# A nanobody against an Acytosteliaceae NadR/Ttd14 AAA domain-containing protein

Target sequence, possibly a single domain of the full protein: MINNKKETILKICFIGGESVFKTTVSKRLATHFNTSYVEEYARIYFKDRDFNLNPFVNNDFINVCKGQLELEQQLMVDNHTQNLLMCDTCPLATLVWSDTLIGSHDPLVEQYIDYSYYHLYLLLDCNGVKWVDDGELRLIEDSNERIDFQARLEQQLKKRSIPYHIVKGDLEQREKTSINIINELISKTRLNNQ

Starting nanobody sequence: EVQLVESGGGQVETGGSLRLSCQASGSTFSILIYAWFRQRPGKEREFVATILRSSSVETYGSSVKGRFTISRDNAKSTVYLQMNSLKPEDTAVYYCYAELRLSSSWGQGTQVTVSS

Co-folded model of the target and the binder:
């Protein structure tokens, strides 16, 4: 009991566009696995931002990447964090937001992607999920743009040869599917550590 | 695997400076991120700084930003933490950390004590 092996926290990355249950699923999975989730830093960074007066610039996306990594690092050592960390987004998604919103990204964002490692990527599918205009800040205005945004995420994952799983269905199905995939990862990691 | 050994801790007066070092050995080319964490008395371990092994990307915890600087020397497999303008609340055990693709390593820690 005294000589436990050090285990890497397995970082689970939830990616996807708007209105795909990404935040809800990541929080519920953190509860299911009795661990922590990493909040999307962009919501903190852009809180109360008037985009008409202060439009997006390259430095915003660099700062979002920095803040996201800082949150991840702090939560890795939180005493509630056990074996897994549920990450609501990642720098790869920030790159796609930069390209979508301002047409380009700073090369430094690529460096954050290159050195941000996640053991599993779960892409929450926008197909079949209703787009709603609920009066809150939404950066993509229609369902066709959500499909295009998801395609750009997949292009970036494929360009980098990053394996990922597409998670579909309603909220309950997305939770169940995600739990099953994560359990398979845990099993494979234990076998590979033998 | 990677082993980490910290050095440079000690006692210093408020406003002073210290430089911590962390020597990595083993599969050091597999390291993705070097980091420093600390554990203050009676507190949980907290993030201090990160640096990527192969780039100039650095991040800092809010309580140390502007006062601490992380750096590395890849030829020596060494990471540093320059701590300036030290405060009593910086008193902690400082841990070096390395993250690899499938594993991570912690140092045993080095004590820093900042007297008022």
């Amino acid at each position: 009991m005294i000589n436990n092996k050090k285990e890497t926290i397995l970082k689970i990355c939830f990616i996807g566009g708007e209105s795909v249950f990404k935040t809800t699923v990541s929080k519920r999975l953190a509860t299911h696995f009795n661990t922590s989730y990493v909040e999307e830093y962009a919501r903190i960074y852009f809180k109360d931002r008037d985009f008409n007066l202060n439009p997006f610039v390259n430095n915003d996306f660099i700062n979002v990447c920095k803040g996201q990594l800082e949150l991840e690092q702090q939560l890795m050592v939180d005493n509630h964090t056990q074996n897994l960390l549920m990450c609501d987004t990642c720098p790869l998604a920030t790159l796609v937001w930069s390209d979508t919103l301002i047409g380009s990204h700073d090369p430094l964002v690529e460096q954050y992607i290159d050195y941000s490692y996640y053991h599993l990527y779960l892409l929450l599918d926008c197909n079949g999920v209703k787009w709603v205009d609920d009066g809150e800040l939404r950066l993509i205005e229609d369902s066709n743009e959500r499909i295009d945004f998801q395609a750009r995420l997949e292009q970036q994952l494929k360009k980098r040869s990053i394996p990922y799983h597409i998670v579909k269905g309603d909220l309950e199905q997305r939770e169940k599917t995600s739990i099953n995939i994560i359990n398979e990862l845990i099993s494979k990691t234990r076998l590979n550590n033998q | 695997e990677v082993q980490l050994v910290e050095s440079g801790g000690g006692q210093v007066e408020t406003g002073g400076s210290l430089r911590l070092s962390c020597q990595a050995s083993g599969s050091t080319f597999s390291i993705l991120i070097y980091a420093w964490f600390r554990q203050r008395p009676g507190k949980e371990r907290e993030f201090v700084a990160t640096i990527l092994r192969s780039s100039s990307v650095e991040t800092y915890g809010s309580s140390v930003k502007g006062r601490f600087t992380i750096s590395r020397d890849n030829a020596k497999s060494t990471v540093y933490l320059q701590m300036n303008s030290l405060k009593p609340e910086d008193t902690a055990v400082y841990y070096c950390y390395a993250e690899l693709r499938l594993s991570s390593s912690w140092g045993q820690g080095t004590q820093v004590t900042v007297s008022s």

The site is largely helical. One stretch of the target runs from K66 to N79, another from L108 to H119, and residues near the N-terminus, including T8 and K11, complete the surface. The nanobody meets it with both CDR loops and framework. Numbering is sequential along each chain and follows no antibody scheme.

All structures and binding outcomes described here are computational predictions, not measurements. Each candidate is made from the running best and compared with it.

## CDR3 near the target's N-terminus, and CDR2

The first candidate carries E99→R in the binder's CDR3, where the glutamate forms a salt bridge with target K11. The replacement is expected to reduce affinity sharply, and the complex no longer has a reliable predicted arrangement. Arginine would put a positive charge opposite the lysine, so the likely cause is an attraction turned into a repulsion.

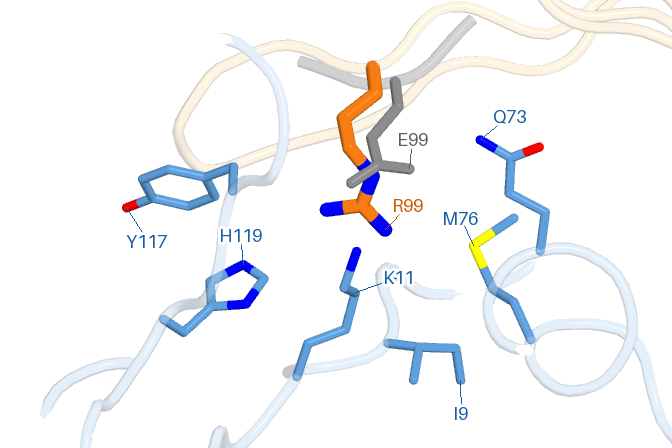
E99→R with target K11, M76, Y117 and H119 among its neighbours, showing the old side chain in gray, the new one in orange and target residues in blue. In every panel, a dashed line is a polar contact in that particular model; the text counts only contacts that most of the models share.

Further along CDR3, binder S104 hydrogen-bonds through its backbone to target T8. With S104→E, the modelled interaction gets much weaker, and the nanobody's placement becomes uncertain. Glutamate has the same backbone groups as serine, so the trouble probably lies in fitting a longer, charged side chain here.

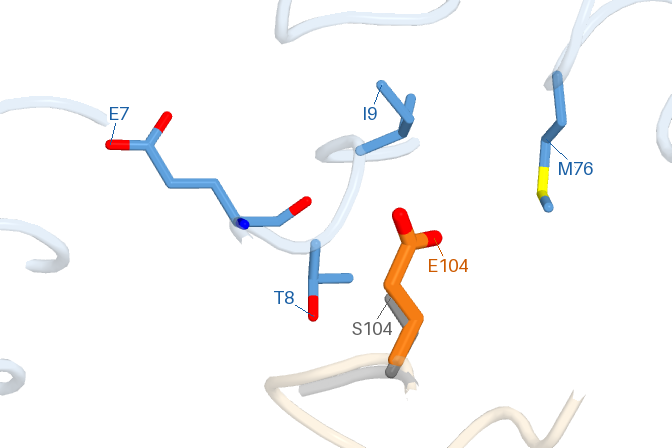
S104→E laid onto the earlier design's pose, beside target E7, T8, I9 and M76.

S56→G removes a CDR2 side chain that has no consistent contact with the target. It is predicted to weaken binding greatly, leaving no trustworthy docking geometry. The contacts do not explain this, though glycine may make the loop too flexible in this sequence context.

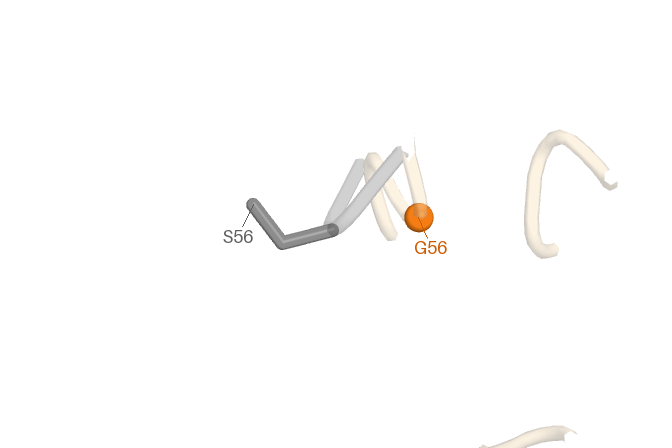
S56→G, with no target residue near enough to be drawn.

## CDR1 and the CDR3 edge

In CDR1, binder I33 only grazes target L69, Q73 and Y115. The replacement I33→N is expected to enhance affinity, and this candidate becomes the running best. The asparagine lies against Y115 and hydrogen-bonds to it. Elsewhere, binder F37 gains contact with target M76 and the backbone of binder R101 bonds to target Y117, while binder T59 leaves target K66. A compact amide probably suits this partly polar spot because it can make a bond that isoleucine's side chain cannot.

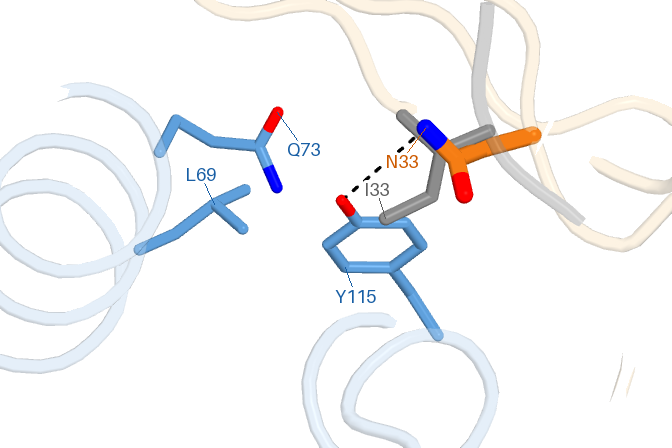
I33→N among target L69, Q73 and Y115.

The next candidate tries S104→N at the binder serine whose backbone bonds to target T8. Predicted binding is far weaker. The asparagine merely brushes target K6, E7, T8 and I9, and the backbone bond is gone. Since a neutral amide fares badly as glutamate does, charge cannot be the whole explanation, and there may be little room for anything larger than serine.

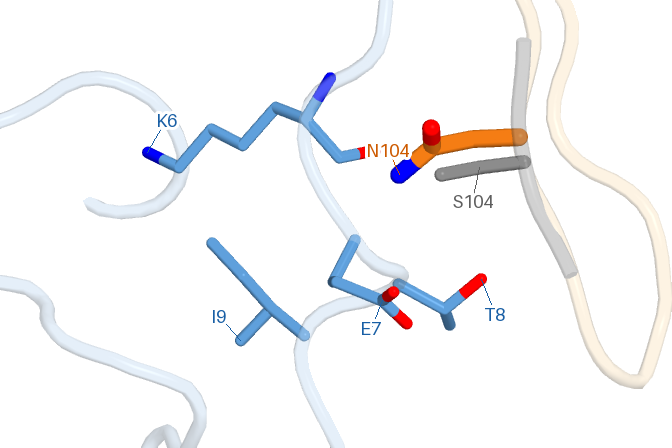
S104→N next to target K6, E7, T8 and I9.

N33→L exchanges the binder asparagine that rests on and bonds to target Y115 for a hydrocarbon of similar size. The modelled interaction gets weaker. Leucine makes only a glancing contact with target Q73, and the surrounding changes reverse: F37 loses target M76, R101 loses its backbone bond to Y117, and T59 returns to K66. With size nearly constant, the comparison suggests that the polar group is what matters.

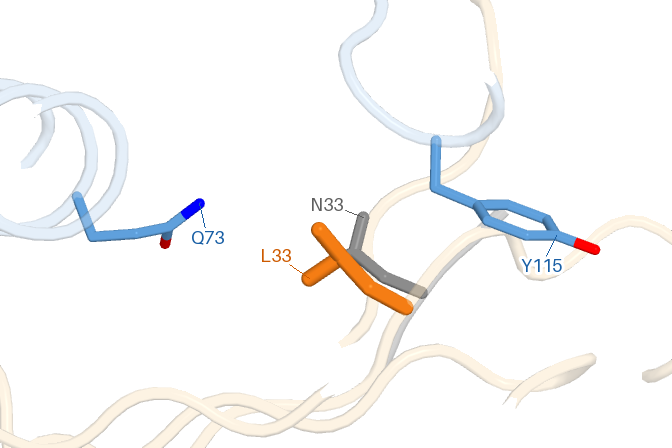
N33→L with target Q73 and Y115.

N33→F puts an aromatic ring in place of the same Y115-bonded asparagine. A large drop in affinity is expected. The ring does settle against target Q73, but the Y115 contacts disappear, as does the salt bridge from binder E99 to target K11. Phenylalanine lacks the amide just as isoleucine and leucine do, and its extra bulk may also push the neighbouring CDR3 out of position. N33 stays.

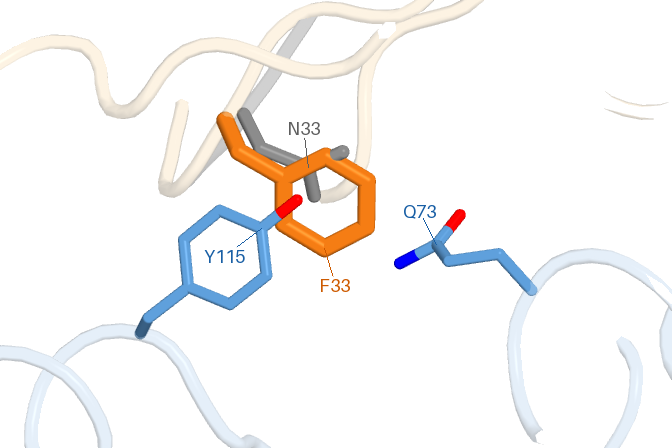
N33→F with target Q73 and Y115.

## The two ends of the CDR3 contact

At the base of CDR3, binder Y97 rests against target M76. Y97→I is predicted to weaken binding severely, and no dependable complex emerges. Methionine packs well against aromatic rings, and a shorter, branched side chain probably cannot cover it in the same way, despite being hydrophobic.

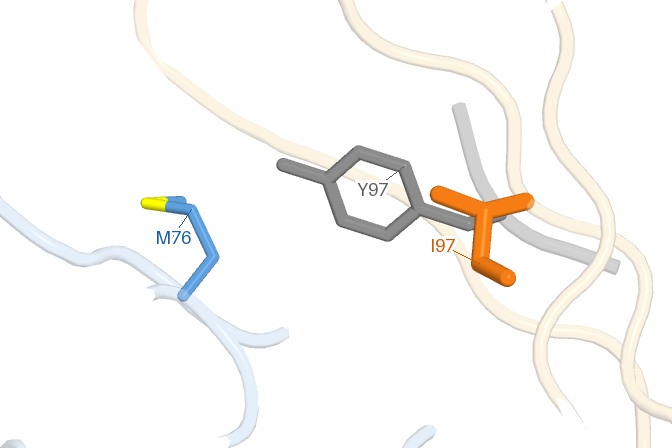
Y97→I beside target M76.

Out in the loop, binder L102 has only marginal contact with target T8 and Y117 in the running best. The modelled interaction gets stronger with L102→W, which is carried forward. Tryptophan reaches target L10, H119 and L185, and its backbone hydrogen-bonds to T8, although binder R101 gives up its backbone bond to Y117. The broad indole ring seems to cover a mostly nonpolar patch that leucine leaves unused.

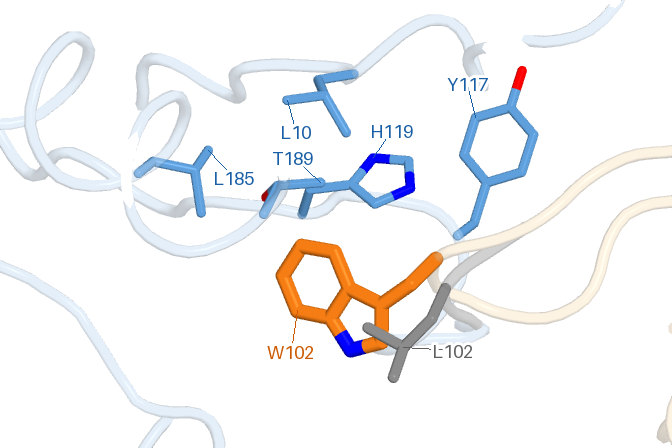
L102→W with target L10, Y117, H119, L185 and T189.

## The surface from Q111 to H119

Binder V57 in CDR2 sits against target Q111 and Y112. The candidate with V57→K is expected to have much lower affinity, and its binding position cannot be predicted with confidence. A long, charged lysine is plausibly a poor fit where a compact hydrophobic group lies close to a tyrosine ring.

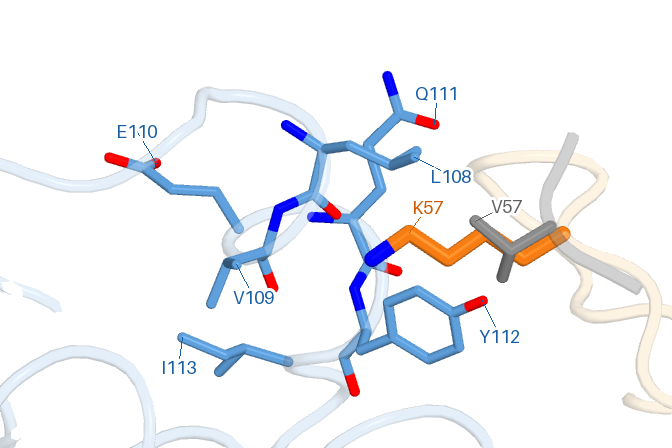
V57→K laid onto the earlier design's pose, beside target L108 through I113, including Q111 and Y112.

L32→I changes a CDR1 leucine that touches target Y117 in the starting design but has no stable contact in the running best. This replacement is predicted to strengthen binding and is kept. Isoleucine nestles against target S116 and Y117. The two side chains have the same composition, so shape is the likely cause, with branching near the backbone presenting a better surface to the target. The backbone bond from binder S104 to target T8 is lost, which suggests that this bond is dispensable.

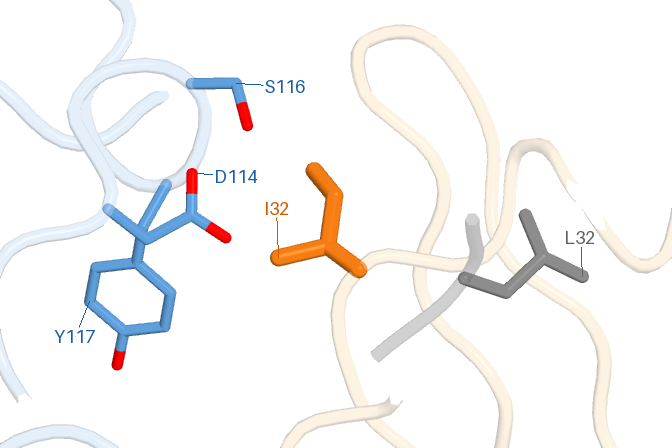
L32→I near target D114, S116 and Y117.

The following candidate combines I32→F, L52→N, V57→P and E58→Y. Beforehand, binder I32 lies against target S116 and Y117, and V57 against Q111 and Y112, while L52 skims Q111 and E58 skims K66 and Y112. Together the replacements make the modelled interaction far weaker, with no convincing bound arrangement. Phenylalanine could crowd position 32, or proline could distort CDR2, but the loss cannot be assigned to any one change.

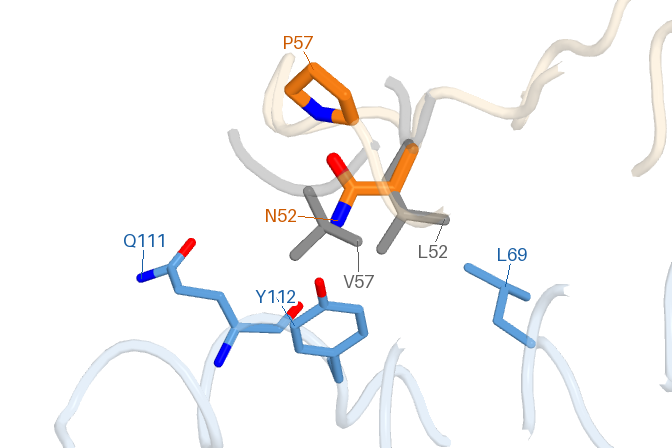
V57→P and L52→N laid onto the earlier design's pose, with target L69, Q111 and Y112.

Binder R101 hydrogen-bonds to the backbone of target S116 and Y118, lies against S116 and H119, and bonds to H119 through its own backbone. R101→N is expected to reduce affinity. Of these contacts, asparagine retains just the backbone bond to H119. Binder I32 also loses target S116, and binder S62 loses its backbone bond to E70. New hydrogen bonds from binder T59 to target E70 and from S104 to T8 do not compensate. Arginine's length and multiple hydrogen-bond donors probably let it hold a stretch of target backbone that asparagine cannot span.

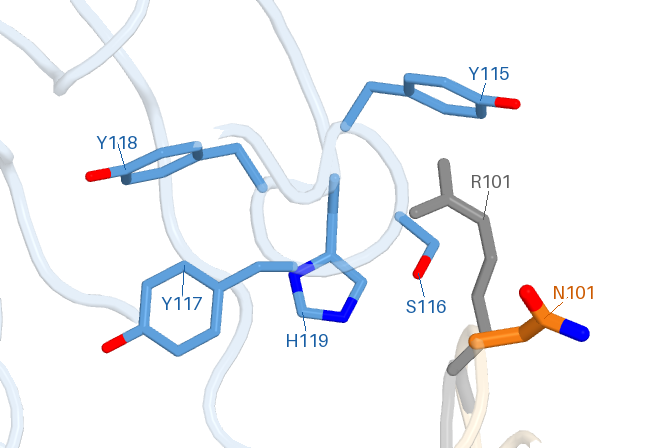
R101→N alongside target Y115, S116, Y117, Y118 and H119.

Another candidate alters CDR2 with R53→W, S54→K, S56→G and E58→T. Binder R53 has no lasting target contact, and the others make only faint ones: S54 with target D114, S56 with L108 and Q111, and E58 with K66 and Y112. The set is predicted to strengthen binding and becomes the running best.

The backbone of T58 now hydrogen-bonds to target Y112. Binder L52 gains contact with L69 and Y112, and N33 bonds to Q73. W53 and G56 have no consistent target contact, and K54 still only grazes D114. The loop may be sitting better as a whole, but no single replacement can be credited. S56→G, very unfavorable when tried alone in the starting design, is tolerated in this changed context.

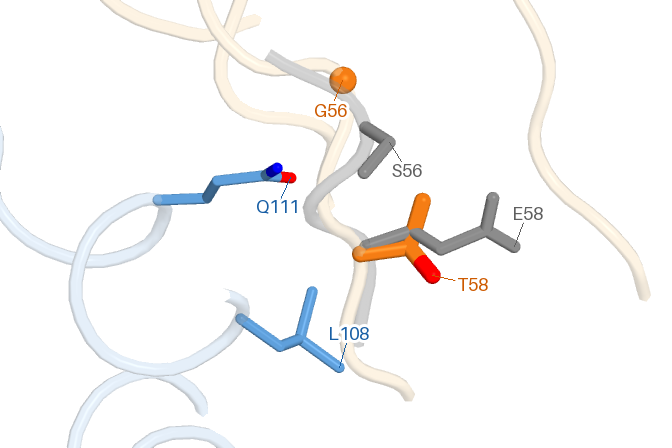
E58→T and S56→G, with target L108 and Q111.

I32→V shortens the binder side chain that rests on target S116 and Y117. Predicted affinity is essentially unchanged, and the running best keeps isoleucine. Valine contacts the same residues, consistent with the idea that their shared branching matters more than isoleucine's extra carbon.

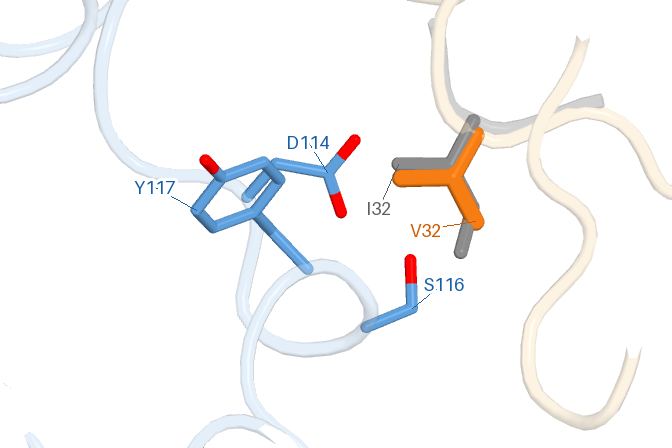
I32→V near target D114, S116 and Y117.

## The assembled interface

The best design overall carries L32→I, I33→N, R53→W, S54→K, S56→G, E58→T and L102→W. It is expected to bind far more strongly than the starting nanobody, and its interface is predicted with confidence.

Final nanobody sequence: EVQLVESGGGQVETGGSLRLSCQASGSTFSIINYAWFRQRPGKEREFVATILWKSGVTTYGSSVKGRFTISRDNAKSTVYLQMNSLKPEDTAVYYCYAELRWSSSWGQGTQVTVSS

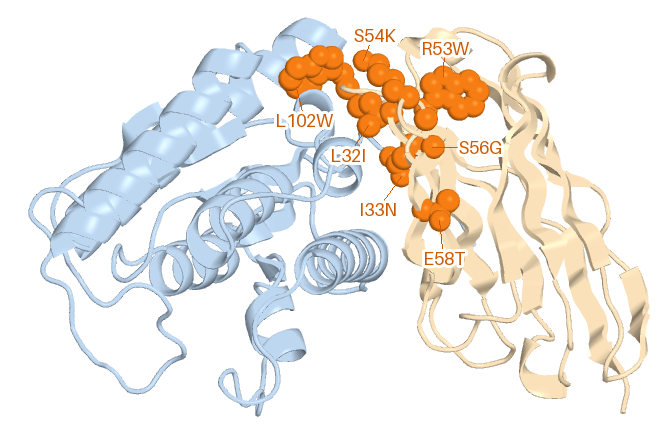
The whole final complex, with the target in pale blue, the binder in pale orange and the side chains that differ from the start as orange spheres.

## What the target wants from a binder

In CDR3, the predictions favor an aromatic residue at binder position 97 against target M76 and an acidic one at 99 opposite K11. They also favor arginine at 101 to reach the backbone of target S116 and Y118, tryptophan at 102 over L10, H119 and L185, and a small serine at 104.

In CDR1, position 32 suits isoleucine or valine against target S116 and Y117. Position 33 prefers a small polar amide, which bonds to Y115 or, in the final design, Q73. In CDR2, compact V57 lies on target Q111 and Y112, supported by L52 and the backbone of T58, although those two are never tested alone.

The framework supplies much of the remaining modelled interface. Binder F37, F47 and W106 cover the target helix from E70 to V77, and binder K65 forms a salt bridge with E70. These positions are never varied, so their importance is inferred from contacts only.

The predictions argue against a positive charge at 99, lysine at 57, hydrophobic residues at 33, larger side chains at 104, and shortening Y97 or R101. Glycine at 56 calls for caution, since it is favored only as part of a broader change to CDR2.